The target is the 23S rRNA (pseudouridine(1915)-N(3))-methyltransferase RlmH from Criibacterium bergeronii.

Target sequence: MNIQIITKRPEEKNMSEVTKEYKKRLSGYCNLKIVEKADSQKAYKIFVNAKNKYITSEDLAKKLSDIMIDGNSDIAFFTGEKPDNTDYDFTLTSLEVSEDMKLCMLLEQIYRAFKINNNEAYHK

Starting minibinder: MDKKFIKLFFKELEKKAKSENASVEDVIDAVEAANLLRDFEEALEKNKEKLKDKEYRRKYFSALKKAYKKLIEKGEKEGEKSLKKFLSQ

Structure prediction before any mutation:
Amino acid sequence: MNIQIITKRPEEKNMSEVTKEYKKRLSGYCNLKIVEKADSQKAYKIFVNAKNKYITSEDLAKKLSDIMIDGNSDIAFFTGEKPDNTDYDFTLTSLEVSEDMKLCMLLEQIYRAFKINNNEAYHK
Amino acid sequence: MDKKFIKLFFKELEKKAKSENASVEDVIDAVEAANLLRDFEEALEKNKEKLKDKEYRRKYFSALKKAYKKLIEKGEKEGEKSLKKFLSQ
């Protein structure tokens, strides 16, 4: 399973270190890349800044499972500008947070989704 | 509790995460707390009738308490007064 997150590089040093930690935590579930440009046109494309399309952590976990069951091996999340075409859109948050915080929130949601899909306990 | 107070709480979480003294663990705790509150805010928007349920409100306040405790356990004393004031409203 390959996951890309298309976003701006983190501006805060401690946020950059956090992205490295999530990359390490996710390495048992997927090959994660955080990049400024998508490196594949064949990925299942997800935009995270849609309006009024809220989903729960359980909904995201089911969505990722459905994508994999449908035979997709590559997923691309877009946290900045929406690409011309996406396969799925949702609202990561309605709150005004920095792009760095948004990236970290997305990474945590992806990690939580894998924990849910593998029936693993996660921080509660 | 209204959207204004939730926005202030997220701002305090982000402020802690951006602190020069914040460790990687502090930022992760703040991110986890932000996502927990996001899940509850989303439920509040989608199903306001659940807010009439006392058990559901208790779960919501428990989540806010958990997020507040994580911030206090990481020793941000100057932020403590703002969070206590926020949670007491």

All structures here were modeled, and the effects on binding are computed estimates that have not been tested experimentally.

The first trial, V31I, made no appreciable difference to predicted binding. In the binder's second helix, Val31 lay against target Met101, Cys104, Met105 and Glu108. Isoleucine kept all but Met105, so its extra carbon brought no evident advantage, and the starting design remained the reference.

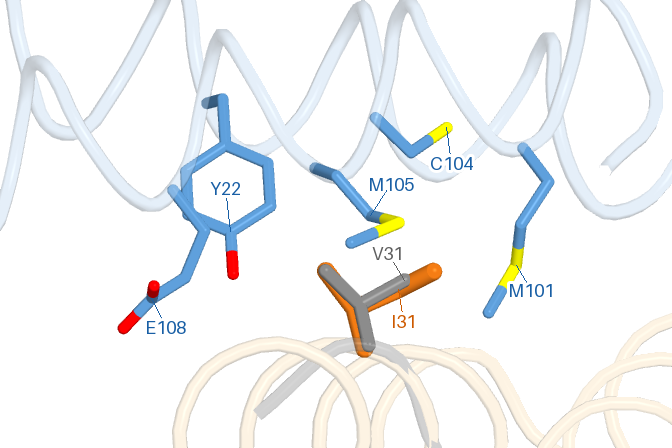
V31I beside target Met101, Cys104, Met105 and Glu108, with the old side chain gray, the new one orange and target residues blue. Only one of the repeated predictions is pictured each time, with dashes for its possible hydrogen bonds; a bond that most other predictions lack is treated as absent in the text.

Benchmarked against the reference, the variant with E14W, I28V, N35R and K66Q ranked lower for predicted binding. Binder Glu14 had hydrogen-bonded to target Ser98, and Asn35 to target Met105 and Glu108, while Ile28 rested on target Val18, Glu21 and Tyr22. The variant could not be placed reliably, and no single substitution could be blamed.

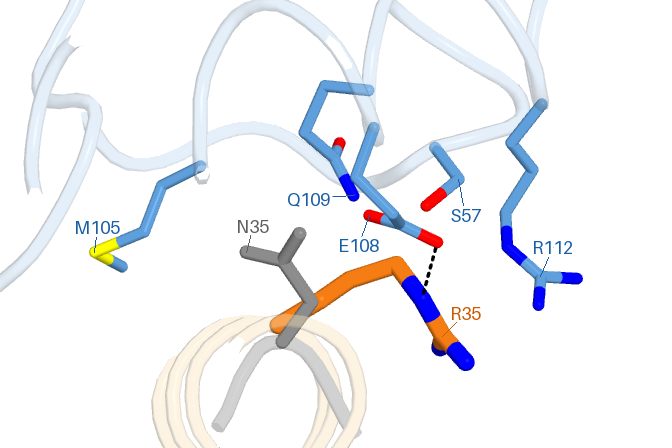
N35R with target Met105, Glu108, Gln109 and Arg112.

Upon E14K, the complex was predicted to form far less readily. From the binder's first helix, Glu14 had hydrogen-bonded to both the backbone and side chain of target Ser98. Lysine cannot accept hydrogen bonds as a carboxylate does, a plausible cause, although the model gave no dependable binding geometry.

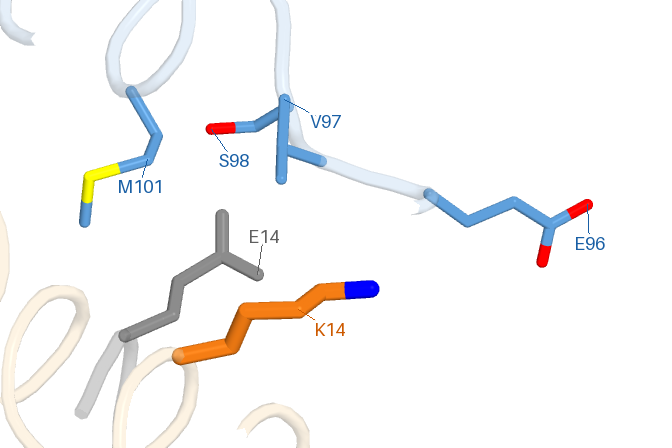
E14K near target Val97, Ser98 and Met101.

F10M made predicted binding stronger. Phe10, in the binder's first helix, had leaned on target Leu95, whereas methionine also reached Val97 and Met105. Its flexible chain probably followed this hydrophobic surface better than a rigid ring. The variant became the reference.

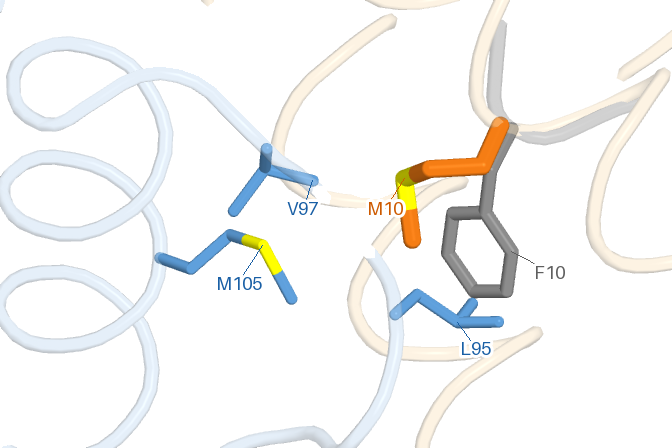
F10M against target Leu95, Val97 and Met105.

The combination E20H, R38Y, D39S and E45R ranked far below the reference for predicted binding. It removed binder Arg38, which hydrogen-bonded to the target backbone at Ile55 and Leu92, and binder Asp39, which formed a salt bridge with target Arg112. Either loss could have mattered, but no trustworthy arrangement of the complex emerged.

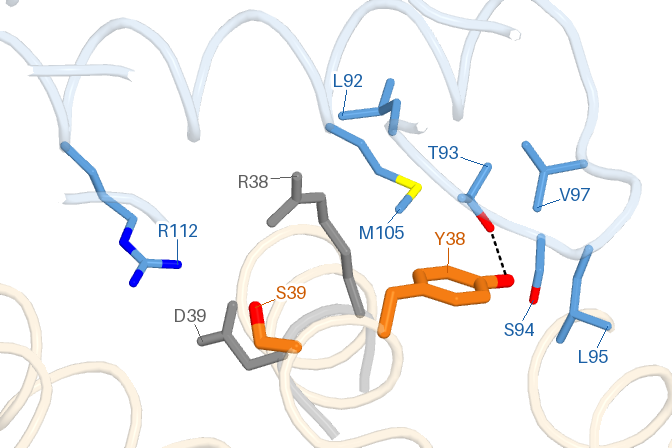
R38Y and D39S with target Leu92, Met105 and Arg112.

With S19N and E42V, the complex was expected to form more readily. Binder loop residue 19 kept its backbone hydrogen bond to target Asn14. In the second helix, Val42 extended the glutamate's packing from target Tyr54 to Ile55 and Thr56, making it the likelier contributor, though this trial did not separate the two. Both were carried forward.

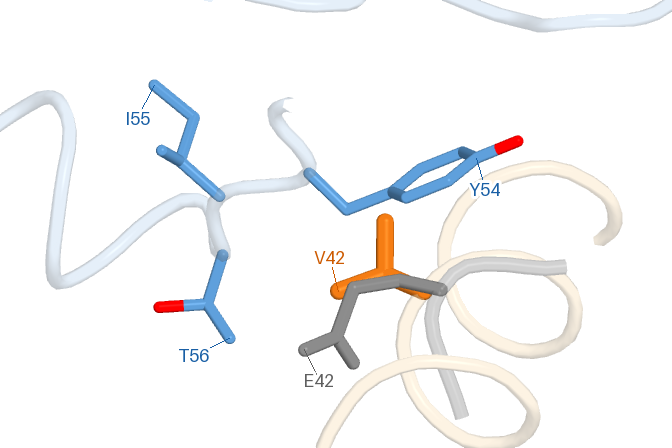
E42V beside target Tyr54, Ile55 and Thr56.

N19Y weakened predicted binding. The binder loop still hydrogen-bonded to target Asn14 through its backbone, and the ring found no partner, so the contacts did not explain the decline.

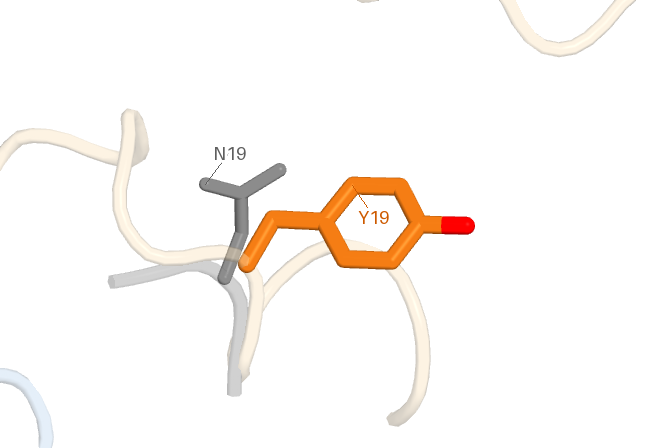
N19Y, with no target residue near enough to draw.

Compared with the reference, R38A ranked lower for modeled binding. Arg38, in the binder's second helix, had hydrogen-bonded to the backbone of target Ile55, Thr91 and Leu92, while alanine only grazed the surface. Reaching that backbone probably takes a long side chain rich in hydrogen-bond donors.

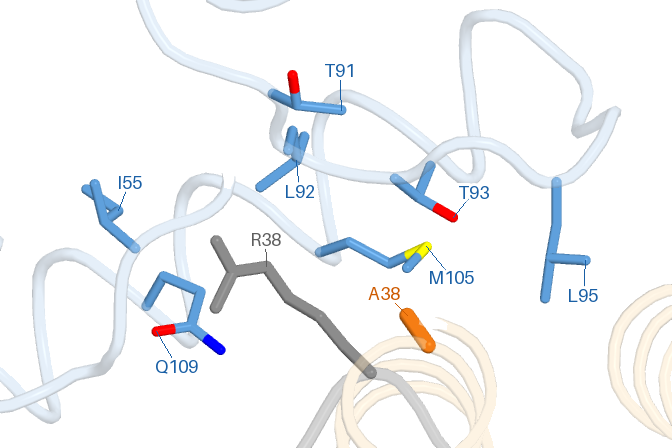
R38A with target Ile55, Thr91, Leu92 and Gln109.

Upon E14R, the modeled complex formed less readily. Arginine hydrogen-bonded to the backbone of target Glu96 but gave up the bonds to Ser98, and binder Met10 lost contact with target Val97 and Met105. As with lysine, a cation seemed a poor replacement for the carboxylate.

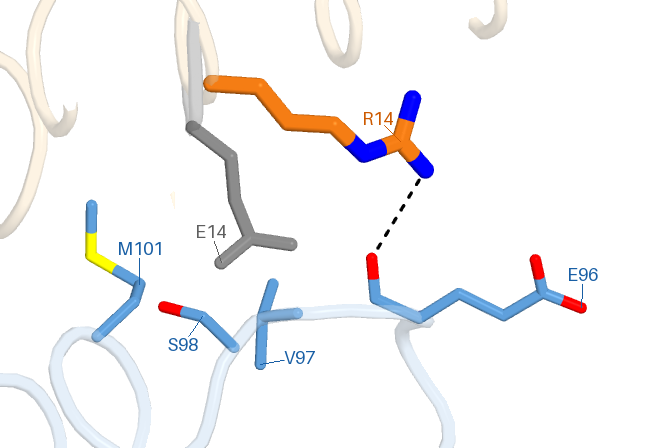
E14R near target Glu96, Val97 and Ser98.

E45F made computed binding weaker. In the binder's second helix, phenylalanine kept the glutamate's contact with target Tyr54 and added Asn52. The broader contact brought no benefit, and the reason was not apparent.

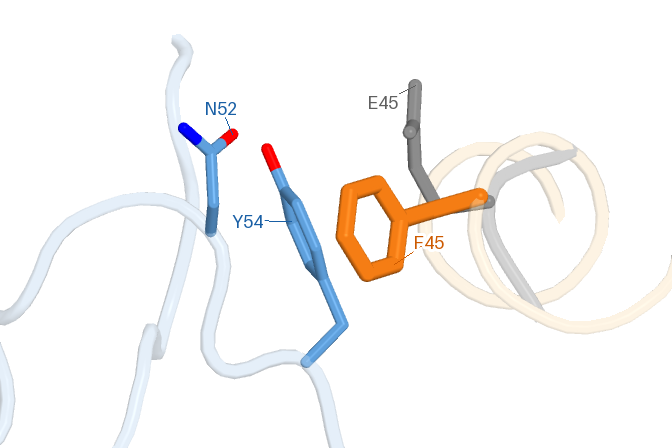
E45F beside target Asn52 and Tyr54.

Set against the reference, the variant with I6L, V27S, E45F and G75P ranked higher for predicted binding. Binder Ser27 traded valine's packing against target Asn14, Met15 and Val18 for a hydrogen bond to Asn14. Binder Leu6 and Phe45 kept their predecessors' partners, target Leu95 and Tyr54. Pro75, in the binder's third helix, made no lasting target contact, and proline usually strains a helix. The gain could not be assigned, but all four were kept, including E45F, which had been unfavorable alone.

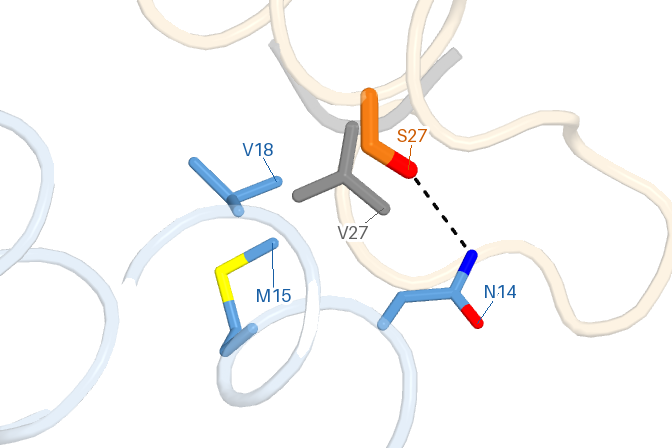
V27S with target Asn14, Met15 and Val18.

With K7L, E14Y, K18R and F45K, the complex was predicted to form far less readily. Binder Tyr14 still hydrogen-bonded to the side chain of target Ser98 but no longer to its backbone. Binder Arg18 gained a salt bridge to target Glu12 while losing lysine's links to Ser98 and Asp100. A looser hold around Ser98 may have been responsible.

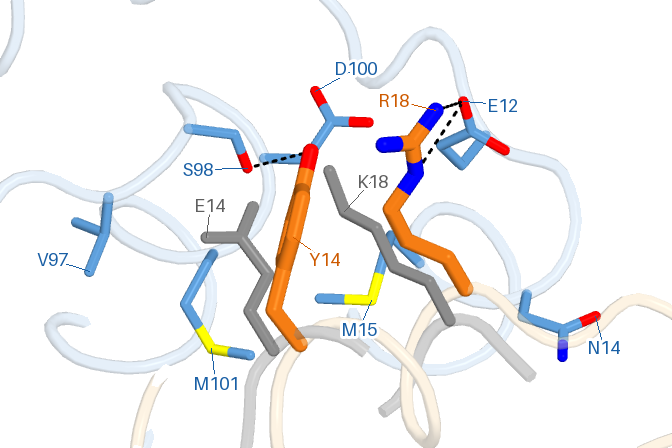
K18R and E14Y near target Glu12, Ser98, Asp100 and Met101.

Together, K7V, A17E, S27G and F45N left predicted binding about the same. Binder Glu17 gained a hydrogen bond to target Ser98 but sat near the like-charged Asp100, and binder Gly27 lost the bond to target Asn14. Binder Asn45 still touched target Tyr54. Gains and losses may have canceled, and the reference stood.

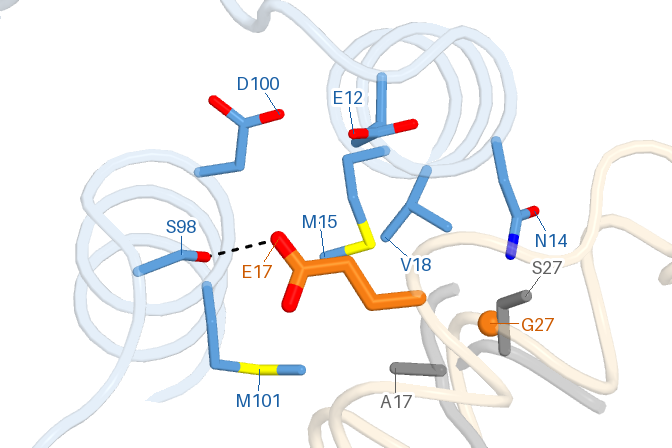
A17E and S27G with target Asn14, Met15, Ser98 and Asp100.

The K7R variant ranked about level with the reference for predicted binding. Either side chain, projecting from the binder's first helix, only brushed target Leu95, consistent with a peripheral position. Lysine was retained.

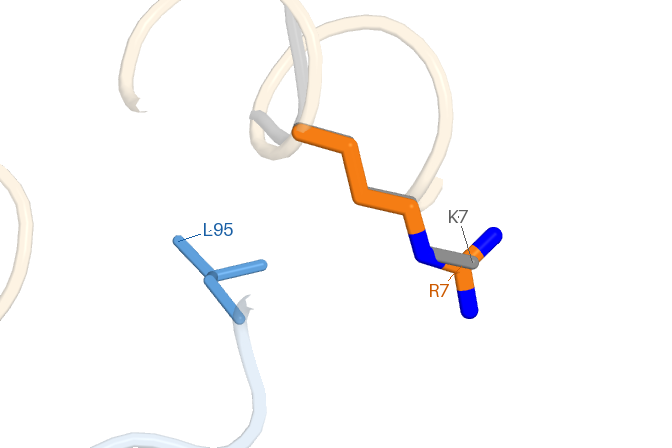
K7R near target Leu95.

Upon S27D and N35Q, the complex was expected to form far less readily. Binder Asp27 touched target Val18 but lost the hydrogen bond to Asn14. Binder Gln35 kept bonds to target Met105 and Gln109 but lost the one to Glu108. A charge beside a nonpolar residue, an overlong amide, or both could account for the drop.

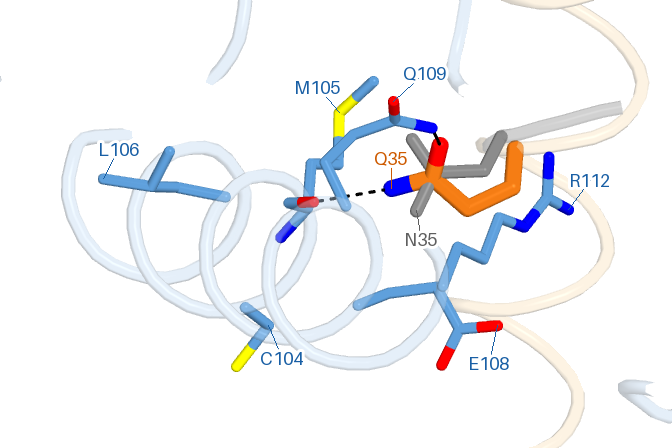
N35Q with target Met105, Glu108 and Gln109.

The reversion V42E made predicted binding weaker. Glutamate stayed against target Tyr54, lost Ile55 and brought its negative charge close to target Asp59. This isolated the value of binder Val42, which probably packed better and avoided repulsion.

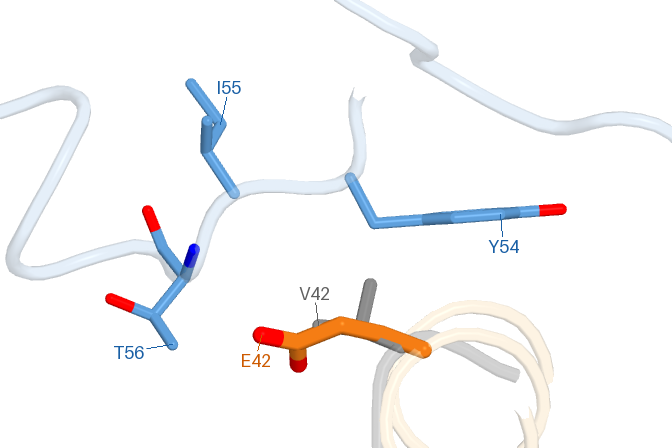
V42E beside target Tyr54, Ile55 and Thr56.

Benchmarked against the reference, the variant with M10K, K18G, E32Y and K46F ranked far lower for computed binding. Binder Lys10 abandoned methionine's hydrophobic patch, while Gly18 and Phe46 forfeited salt bridges to target Asp100 and Asp59, respectively. Binder Tyr32 removed a like-charge pairing with target Glu108 and reached Tyr122 and Lys124, apparently without making up for those losses.

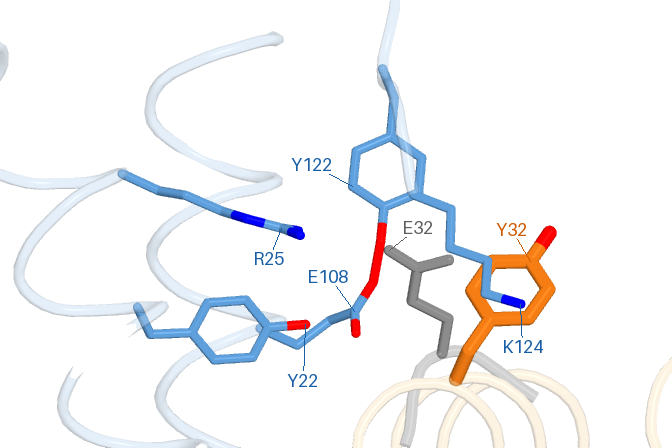
E32Y with target Glu108, Tyr122 and Lys124.

With M10F, E14V, E20K and F45E, the modeled complex formed far less readily. Binder Phe10 retained methionine's partners this time, but Val14 could not hydrogen-bond to target Ser98 and scarcely reached Met101. That fitted the earlier results at position 14, though undoing M10F may also have contributed.

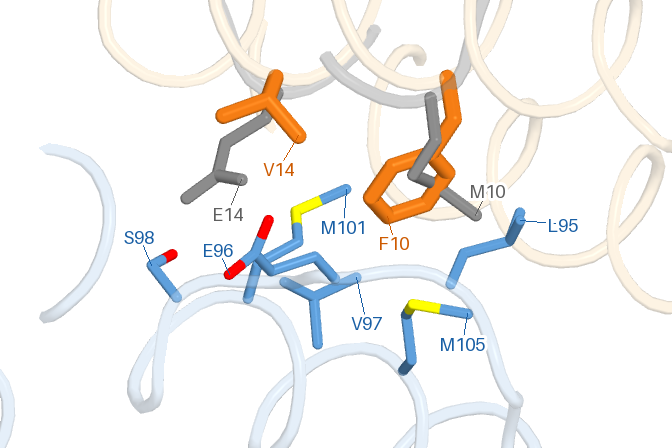
M10F and E14V near target Leu95, Val97, Ser98 and Met101.

K18V, V24L, V31I and L36V together made predicted binding stronger. Binder Leu24 extended its packing from target Glu17 to Val18 and Glu21, and binder Ile31 added target Met15 and Glu108. The binder's new Val18 stayed against target Glu12 and Met15 without lysine's polar bonds, while its Val36 only skimmed target Arg112. Broader packing plausibly helped, but V31I had been neutral alone, and no substitution could be credited individually. All four were kept.

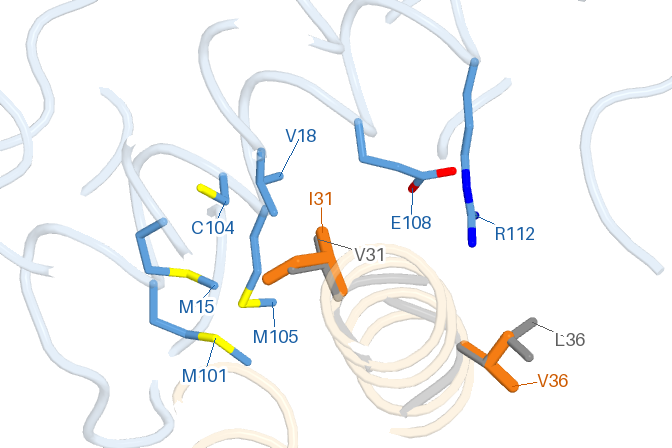
V31I and L36V with target Met15, Met101, Cys104, Glu108 and Arg112.

This variant was the best overall, with a confidently modeled interface and predicted binding far stronger than at the start. It carried I6L, M10 from F10M, K18V, S19N, V24L, V27S, V31I, L36V, E42V, E45F and G75P.

Final sequence: MDKKFLKLFMKELEKKAVNENASLEDSIDAIEAANVLRDFEVALFKNKEKLKDKEYRRKYFSALKKAYKKLIEKPEKEGEKSLKKFLSQ

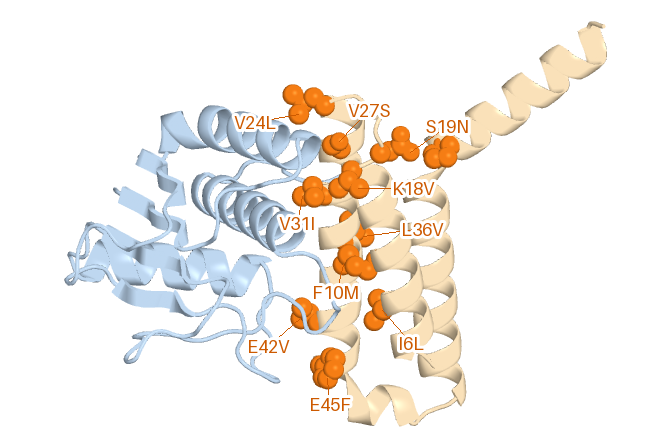
The final complex, with the target pale blue, the binder pale orange and side chains that differ from the start as orange spheres.

For this target, the predictions favored aliphatic packing around a few precise polar contacts, presented mainly by two helices. The best-supported polar residues were binder Glu14, bonded to target Ser98, and binder Arg38, bonded to the target backbone at Ile55, Thr91 and Leu92. Other polar contacts were never tested singly: binder Ser27 with target Asn14, Asn35 with target Met105, Glu108 and Gln109, and Glu41 with target Tyr54, Thr93 and Ser94. The same held for the salt bridges from binder Asp39 and Lys46 to target Arg112 and Asp59.

For packing, the models favored a flexible methionine at binder position 10, against target Leu95, Val97 and Met105, and a compact valine at 42, against target Tyr54 and Ile55. Binder Leu24, Ile28 and Ile31 covered the target's helices, with support only from combinations, while position 7 appeared tolerant. The predictions argued against replacing binder Glu14, trimming Arg38 to alanine, putting tyrosine at 19, or placing an acid at 42 near target Asp59.